# Editing a nanobody against a Porphyromonas flavodoxin-like protein

A tryptophan on one of the target's helices is the landmark of this site, with both framework and loop residues of the starting binder gathered around it. The target is a flavodoxin-like domain-containing protein from Porphyromonas, possibly a single domain of it, and the binder is a 126-residue nanobody.

Target sequence: MKATILYQSKKGKTAAWAREMAMYLWSKGVDVNFGALSDFKFEQIKDSDLLMLGSWTCGWFVVNQHPSKIWIEGAKKLPNQLPENLVLFATYKIHTGSIFNRMKRHLCLSNVIYTDVMKSKTGVLSERDRQKLDAYVNRIKTVQSKN

Starting nanobody: EVQLVESGGGLVQPGGSLRLSCAASGRTSSLFFMAWFRQAPGQEREFVAGILVLTGITLYADSVRGRFTNSRDNSKNTLYLQMNSLRAEDTAVYYCAAIKDIESFSKLTRDSVDYWGQGTLVTVSS

Computed backbone of the complex, before any changes:
């Protein structure tokens, strides 16, 4: 099983969370590529069973929550055929608002079969985060064993 | 640059307990992740328990969750594994492992461990 985690981070909180999620998936036997959304390689994406895309939440106070401009520029370079399993993640101060719907506007989802979202105020791997990551791994293993 | 030395292995009866220690020395400030792996005869090394050095968050393989407790003494750069309710299938050589801090873009595979200890044998038998 292979996963790719791509993110854009401003103050390091999103990057730290992505690194902890990468270590968790790796501890479950997953091969993981992770790094900046601006610097990905197509081979990393096309060979992955799971793609995770993350941004910090931009916006003014409690309104107009959206991904960063740098994230959007990187997302436009993604291939039209994404992995079947897609997870969006965001860090936030107050709430995520519409950020995940705005992220989806920049993605071609035609090949995506499963999607979920993850959000974190602290950027620290939580028990809920581990439970979600376990569920993603178990789902993909179950699908692969039936094939 | 980083040396890992395990201790605390031995012979124990099923249902018993052991505490393993891993002392880290050298340039330990660069460590991102510390972990225990184990290897039974004829098997590949498998992940047992780990700790994210910065946050102290612990990770466990499903086979040991609820029985093993991983912890770290930052002042001594020592990783501990408390093993309770031991079973025959826990018999293995236990290895301390460490991964250095990872730059902005990285790949994690089975070969990503930067430092291994020499191992300590745990035998669970009646």
């Amino acid at each position: 099983m292979k996963a790719t985690i791509l993110y854009q981070s401003k103050k390091g909180k999103t990057a730290a969370w992505a690194r902890e999620m990468a270590m968790y998936l790796w501890s479950k036997g997953v091969d993981v590529n992770f790094g900046a959304l601006s610097d990905f390689k197509f081979e990393q994406i096309k060979d992955s069973d799971l793609l995770m895309l993350g941004s910090w939440t931009c916006g003014w106070f409690v309104v107009n929550q959206h991904p960063s401009k740098i994230w959007i520029e990187g997302a436009k370079k993604l291939p039209n055929q994404l992995p079947e399993n897609l997870v969006l993640f965001a860090t936030y101060k107050i709430h995520t608002g519409s950020i995940f719907n705005r992220m989806k506007r920049h993605l071609c989802l035609s090949n995506v079969i499963y999607t979920d979202v993850m959000k974190s105020k602290t950027g620290v791997l939580s028990e809920r985060d581990r439970q979600k990551l376990d569920a993603y791994v178990n789902r993909i293993k179950t699908v692969q064993s039936k094939n | 640059e980083v040396q890992l030395v395990e201790s605390g292995g031995g012979l124990v009866q099923p249902g018993g307990s052991l505490r393993l220690s891993c002392a880290a020395s050298g340039r330990t400030s660069s460590l991102f992740f510390m972990a225990w792996f184990r290897q039974a005869p004829g098997q590949e090394r498998e992940f047992v328990a780990g700790i994210l050095v910065l946050t102290g968050i612990t990770l466990y393989a499903d086979s040991v969750r609820g029985r093993f407790t991983n912890s770290r003494d930052n002042s001594k750069n020592t990783l501990y594994l408390q093993m309770n309710s031991l079973r025959a299938e826990d018999t293995a050589v236990y290895y301390c492992a460490a991964i250095k801090d990872i730059e902005s873009f990285s790949k994690l595979t089975r070969d990503s461990v930067d430092y291994w200890g020499q191992g300590t044998l745990v035998t669970v038998s009646s």

All structures and binding outcomes here are computed predictions, with no experimental measurements behind them. Numbering runs sequentially along each chain and follows no antibody scheme.

The target's Trp26 shares its helix with Arg19, Glu20, Met23, Tyr24, Ser27 and Lys28, and a strand running from Asp31 to Phe34 lies alongside. The binder's CDR1, CDR2 and framework meet the helix, while CDR3 spans helix and strand. Each round edits the template, meaning the best design so far, and is judged against it.

## Round 1: arginine in place of Thr109

Arginine in place of Thr109, in CDR3, improves predicted affinity for the target. Threonine offers only a backbone hydrogen bond to the target's Trp26. Arginine keeps that bond and reaches along the target strand, lying against Asp31 and hydrogen bonding to Asn33 and the backbone of Val32. A long side chain tipped with hydrogen bond donors seems well suited to this polar stretch. Arg109 joins the template.

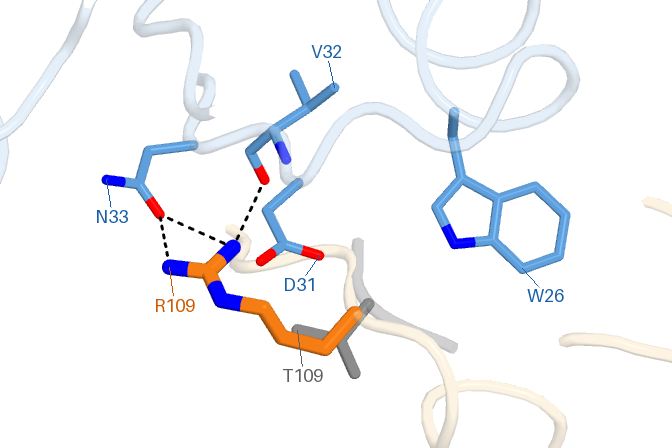
Arginine (orange) in place of Thr109 (gray), with the target's Trp26, Asp31, Val32 and Asn33 in blue. These views use one predicted model apiece and draw its polar contacts as dashes; the text counts only contacts that most of the models share.

## Round 2: valine in place of Ile57

What valine in place of Ile57 does to predicted binding is essentially nothing. In the template this CDR2 isoleucine rests on the target's Val124, whereas valine rests on neighboring Leu125. One small hydrophobic contact apparently substitutes for another, and the template keeps isoleucine.

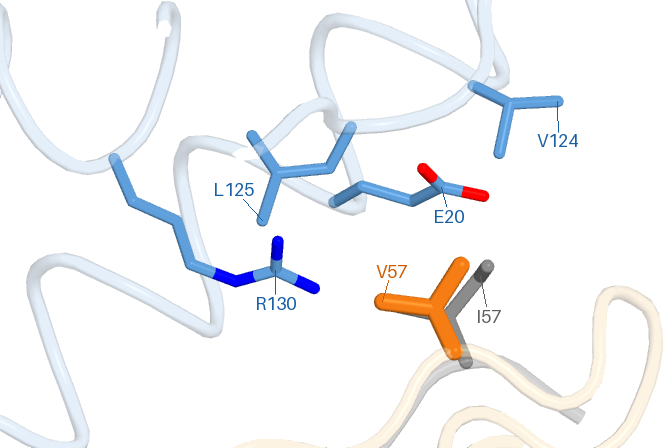
Valine in place of Ile57, with the target's Glu20, Val124, Leu125 and Arg130.

## Round 3: asparagine in place of Phe33, leucine in place of Ile57, glutamine in place of Arg110

With these edits, one in each CDR, we'd expect binding to be far weaker than the template's. Beforehand, Phe33 covers the target's Met23 and Trp26, Ile57 meets Val124, and Arg110 only grazes Trp26 and Asp31. The variant cannot be placed reliably on the target, so its contacts are unknown. A polar asparagine facing a hydrophobic patch is a plausible cause, but the round does not separate the edits. None is kept.

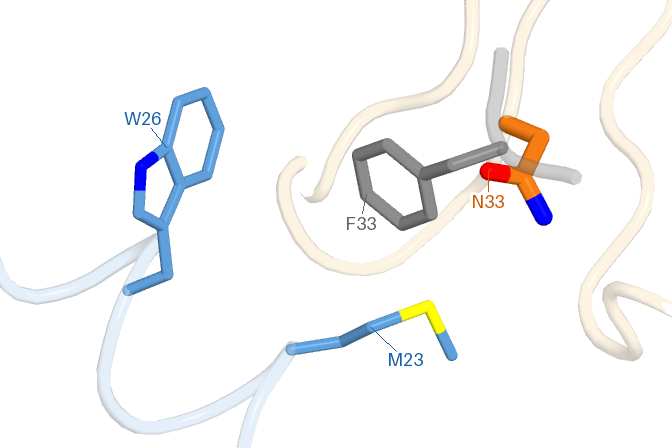
Asparagine in place of Phe33, with the target's Met23 and Trp26.

## Round 4: leucine in place of Phe33

For the binder carrying leucine in place of Phe33, predicted association is strongly disfavored relative to the template. Either side chain at this CDR1 position contacts the target's Met23 and Trp26. Elsewhere, the binder's Leu59 trades target Met23 for Ser27, and Arg109 stops lying against target Asp31. The smaller residue may let this template settle differently, though the contacts do not fully explain so large a loss. The template is unchanged.

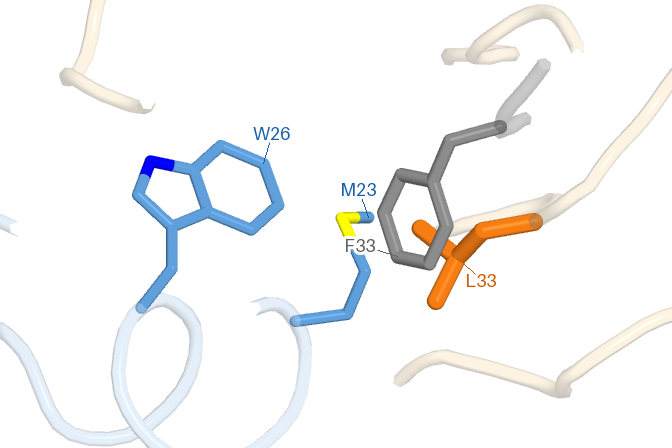
Leucine in place of Phe33, with the target's Met23 and Trp26.

## Round 5: tryptophan in place of Phe32, leucine in place of Phe33, valine in place of Phe105

Per the model, this combination probably boosts affinity. In CDR1, Trp32 retains the old contacts with the target's Arg19 and Met23 and extends to Phe34, while Leu33 stays on Met23 and Trp26. In CDR3, Phe105 spreads over a broad target patch including Leu6, Phe34, Phe40 and Gln44, whereas valine merely brushes Arg19 and Phe34. The binder's Phe47 also gains target Trp26 and its Ile99 gains Met23, while Ile102 leaves Phe34.

Leu33, costly alone, is thus acceptable in this company. Perhaps the larger ring at 32 and the smaller residue at 105 let the binder sit better on the helix, but no single edit can take the credit. All three enter the template.

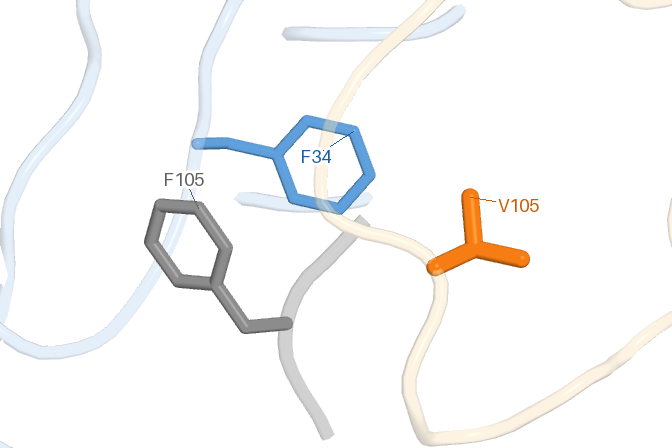
Valine in place of Phe105 beside the target's Phe34, with the old binder laid onto the new pose.

## Round 6: phenylalanine in place of Val105

Versus the template, the variant with phenylalanine back in place of Val105 is predicted to be the weaker binder. The ring sits against the target's Phe34, which valine only skims, but does not recover its former broad patch. Added contact does not account for a loss; one possibility is that the ring competes with the binder's Trp32 for room around Phe34. Val105 stays.

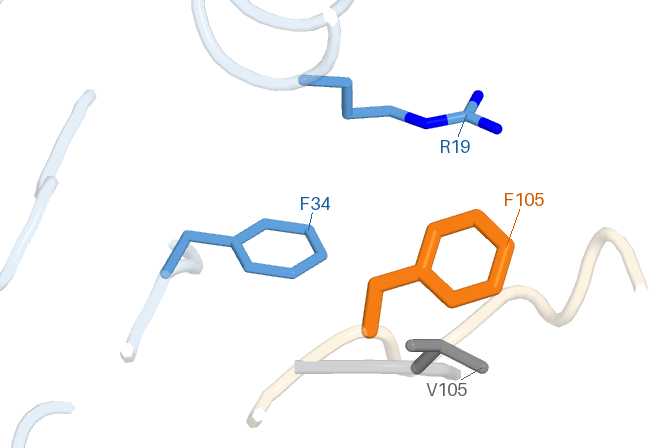
Phenylalanine in place of Val105, with the target's Arg19 and Phe34.

## Round 7: asparagine in place of Ile99, leucine in place of Val105, arginine in place of Ser106

Together, these CDR3 edits greatly weaken predicted affinity. In the template, Ile99 presses on the target's Met23 and Trp26, Val105 makes little contact, and Ser106 pairs backbone to backbone with target Phe34. No dependable pose emerges for the variant. Asparagine could spoil the hydrophobic packing, or the bulkier residues could disturb the backbone pairing. The template stands.

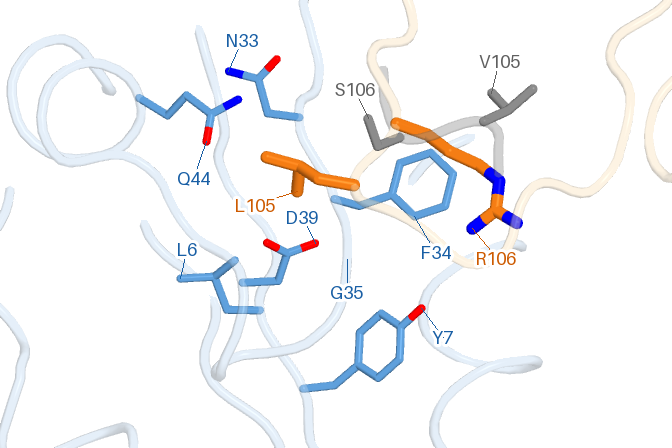
Arginine in place of Ser106 and leucine in place of Val105, with target residues including Leu6, Asn33, Phe34 and Gln44.

## Round 8: leucine in place of Ile102

Leucine in place of Ile102 does essentially nothing to modelled binding. Both isomers make only glancing contact with the target's Arg19, so the branching of this CDR3 side chain probably matters little. The template retains Ile102.

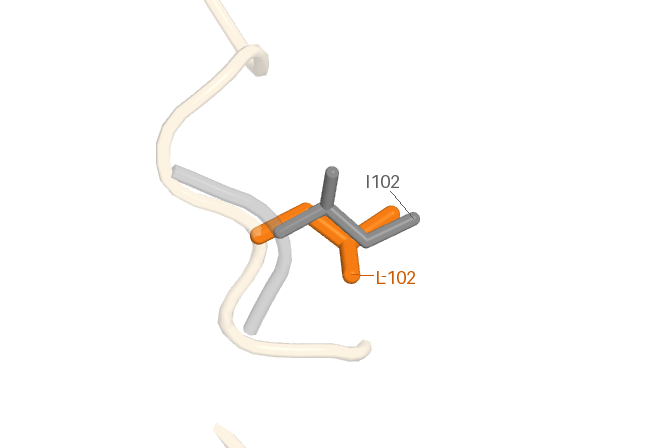
Leucine in place of Ile102, with no target residue near enough to be drawn.

## Round 9: leucine in place of Thr55, threonine in place of Ile102, lysine in place of Arg109

For this variant, we'd expect much weaker binding than the template's. In CDR2, Thr55 hydrogen bonds to the target's Glu20, which a leucine side chain cannot do. Lys109 keeps the contacts with target Trp26 and Asp31 but loses the hydrogen bonds to Val32 and Asn33, suggesting that positive charge alone does not reproduce arginine's grip. Position 102 remains marginal. Either polar loss could contribute, and none of the edits is carried forward.

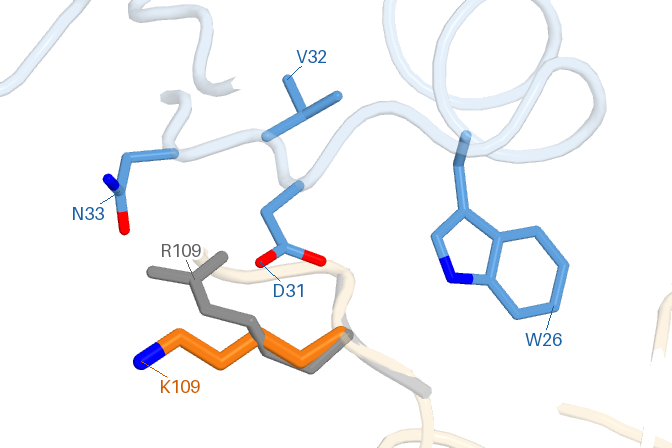
Lysine in place of Arg109, with the target's Trp26, Asp31, Val32 and Asn33.

## Round 10: glycine in place of Arg109

With glycine in place of Arg109, computed association is disfavored relative to the template. The backbone hydrogen bond to the target's Trp26 survives, but the contacts with Asp31, Val32 and Asn33 vanish. This supports the inference from round 1 that the arginine side chain itself contributes, and Arg109 remains.

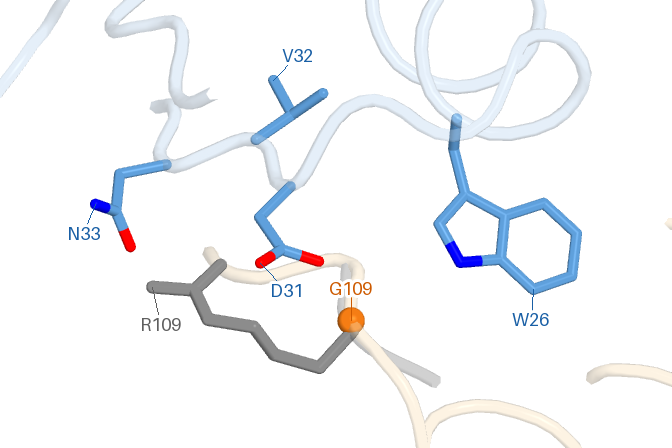
Glycine in place of Arg109, with the target's Trp26, Asp31, Val32 and Asn33.

## Round 11: tyrosine in place of Leu59

Per the model, tyrosine in place of Leu59 probably lowers affinity sharply. This CDR2 leucine nestles among Met23, Tyr24 and Ser27 on the target helix. The variant has no trustworthy bound arrangement, so the reason is conjecture: a long, rigid phenol may not fit the space that leucine fills. The edit is dropped.

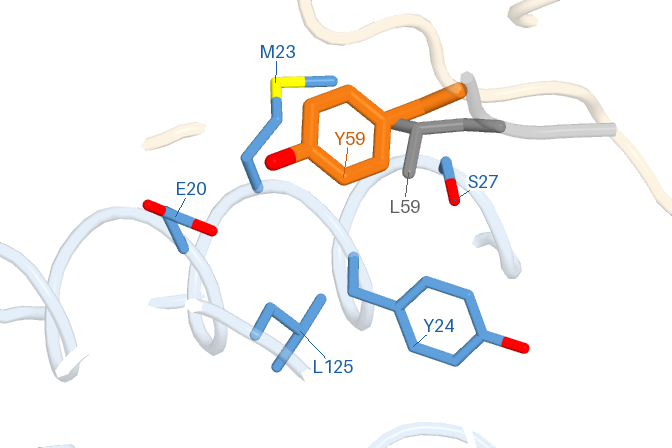
Tyrosine in place of Leu59, with the target's Glu20, Met23, Tyr24, Ser27 and Leu125.

## Round 12: threonine in place of Leu59

Versus the template, the variant with threonine in place of Leu59 is predicted to be much the weaker binder. Threonine still meets the target's Met23 and Tyr24 but no longer reaches Ser27. Further off, the binder's Trp32 loses target Met23, Thr55 loses its hydrogen bond to Glu20, and Ile57 shifts from Leu125 to Glu20. A shorter, more polar residue here appears to unsettle both CDR1 and CDR2. The template keeps leucine.

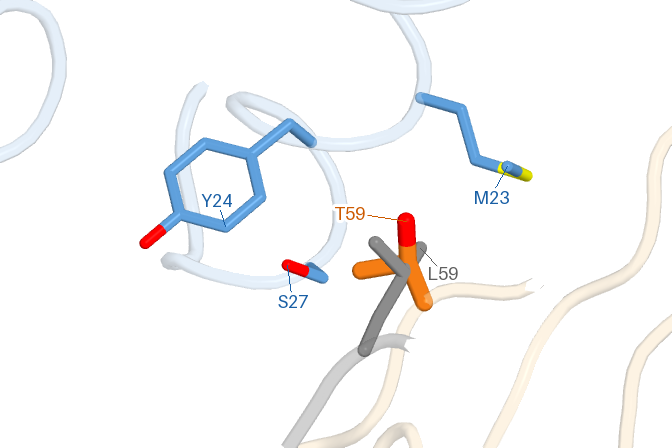
Threonine in place of Leu59, with the target's Met23, Tyr24 and Ser27.

## Round 13: serine in place of Ile102

Serine in place of Ile102 leaves predicted affinity about as it is. Like isoleucine, it hardly reaches the target's Arg19. Since a small polar residue serves about as well as a hydrophobic one, this position probably lies at the fringe of the interface. The template does not change.

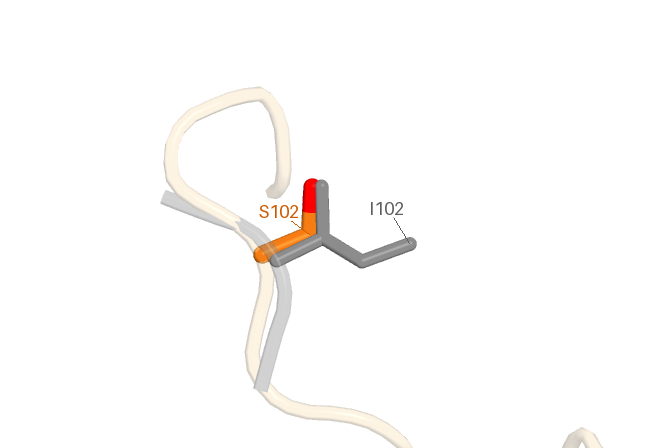
Serine in place of Ile102, with no target residue close enough to appear.

## Round 14: glutamine in place of Ser106, Arg109 and Val113

What these CDR3 glutamines do to predicted binding is reduce it severely. In the template, Ser106 and Arg109 hold the target strand and Val113 leans on target Trp26. The variant's position on the target is too uncertain to read contacts from. Losing arginine is already costly in round 10, and a polar group beside the tryptophan may add to that, though the shares are unknown. All three are set aside.

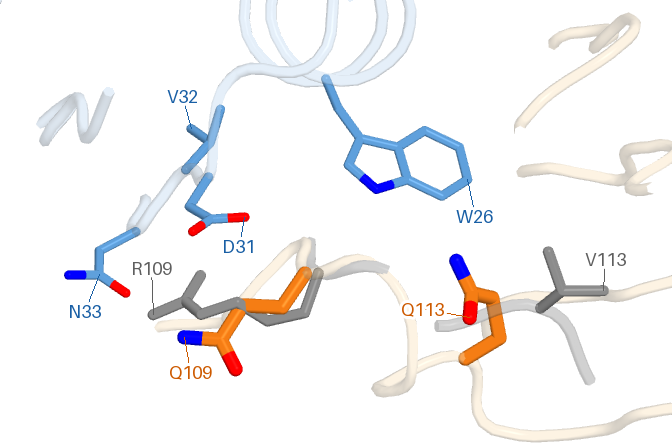
Glutamine in place of Arg109 and Val113, with the target's Trp26, Asp31, Val32 and Asn33.

## Round 15: isoleucine in place of Leu59, threonine in place of Ser106, valine in place of Arg109

For the binder carrying these edits, modelled association is heavily disfavored. They affect both Leu59 on the target helix and the residues bonded to the target strand, and no convincing complex results. Valine cannot supply arginine's side-chain hydrogen bonds, and each new residue branches close to the backbone, which may hinder the fit. The cause cannot be assigned to one edit, and none is adopted.

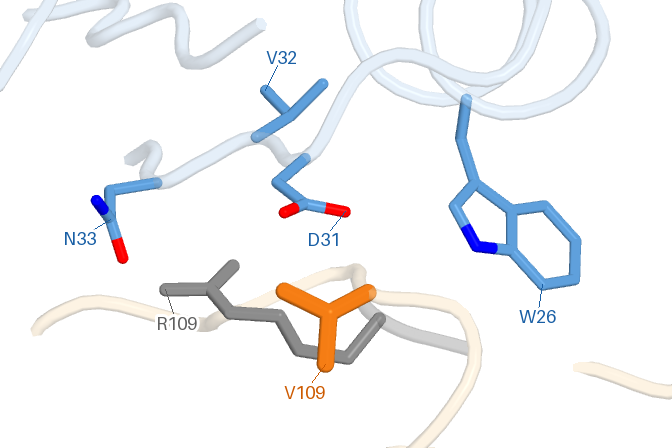
Valine in place of Arg109, with the target's Trp26, Asp31, Val32 and Asn33.

## Round 16: asparagine in place of Leu59 and Glu103, glycine in place of Val105

Against the template, this variant is expected to be a far weaker binder. Asn59 stays on the target's Tyr24 and gains a hydrogen bond to Ser27, but gives up Met23. In CDR3, positions 103 and 105 go from faint contact to even less. The binder's Ile99 and Leu108 also lose target Met23, and Thr55 loses its bond to Glu20. The new hydrogen bond seems a poor exchange for that packing, although a more flexible CDR3 could also contribute. The template is retained.

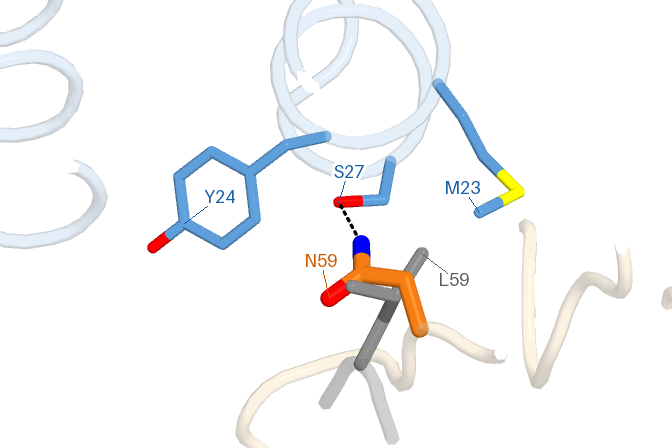
Asparagine in place of Leu59, with the target's Met23, Tyr24 and Ser27.

## Tryptophan at 32, leucine at 33, valine at 105 and arginine at 109

The best design overall is the template from round 5, which also carries the arginine from round 1. It is predicted to bind far better than the starting nanobody, with moderate confidence in the modelled interface.

Final nanobody: EVQLVESGGGLVQPGGSLRLSCAASGRTSSLWLMAWFRQAPGQEREFVAGILVLTGITLYADSVRGRFTNSRDNSKNTLYLQMNSLRAEDTAVYYCAAIKDIESVSKLRRDSVDYWGQGTLVTVSS

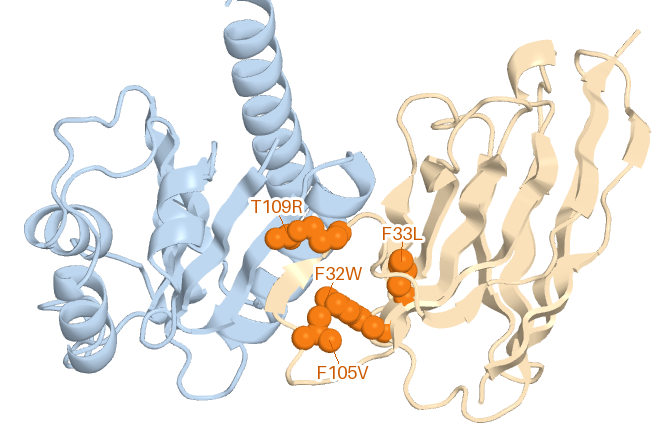
The whole final complex, with the target pale blue, the binder pale orange and the side chains that differ from the start as orange spheres.

## What this target wants from a binder

The predictions favor hydrophobic cover over the target's Met23 and Trp26, supplied by the binder's Trp32, Leu33, Phe37, Phe47, Leu59, Ile99, Leu108 and Val113. Leucine is preferred at 59, where tyrosine and threonine each cost a great deal alone. Trp32, Leu33 and Val105 are best treated as a set, since leucine at 33 without the others fares much worse and restoring phenylalanine at 105 also loses ground.

Around that core, the favored design pairs the backbones of Ser106 and Leu108 with the target strand and uses arginine at 109 to hydrogen bond to Val32 and Asn33. On the helix, the binder's Thr55 bonds to target Glu20, while Asp62 and Asp101 form salt bridges with target Lys28 and Arg19, though no round tests these contacts in isolation.

There is room for valine at binder position 57 and for leucine or serine at 102, without predicted gain. The predictions argue against replacing Leu59 or Arg109 and, mostly from combined edits, against putting polar side chains over the target's Met23 and Trp26.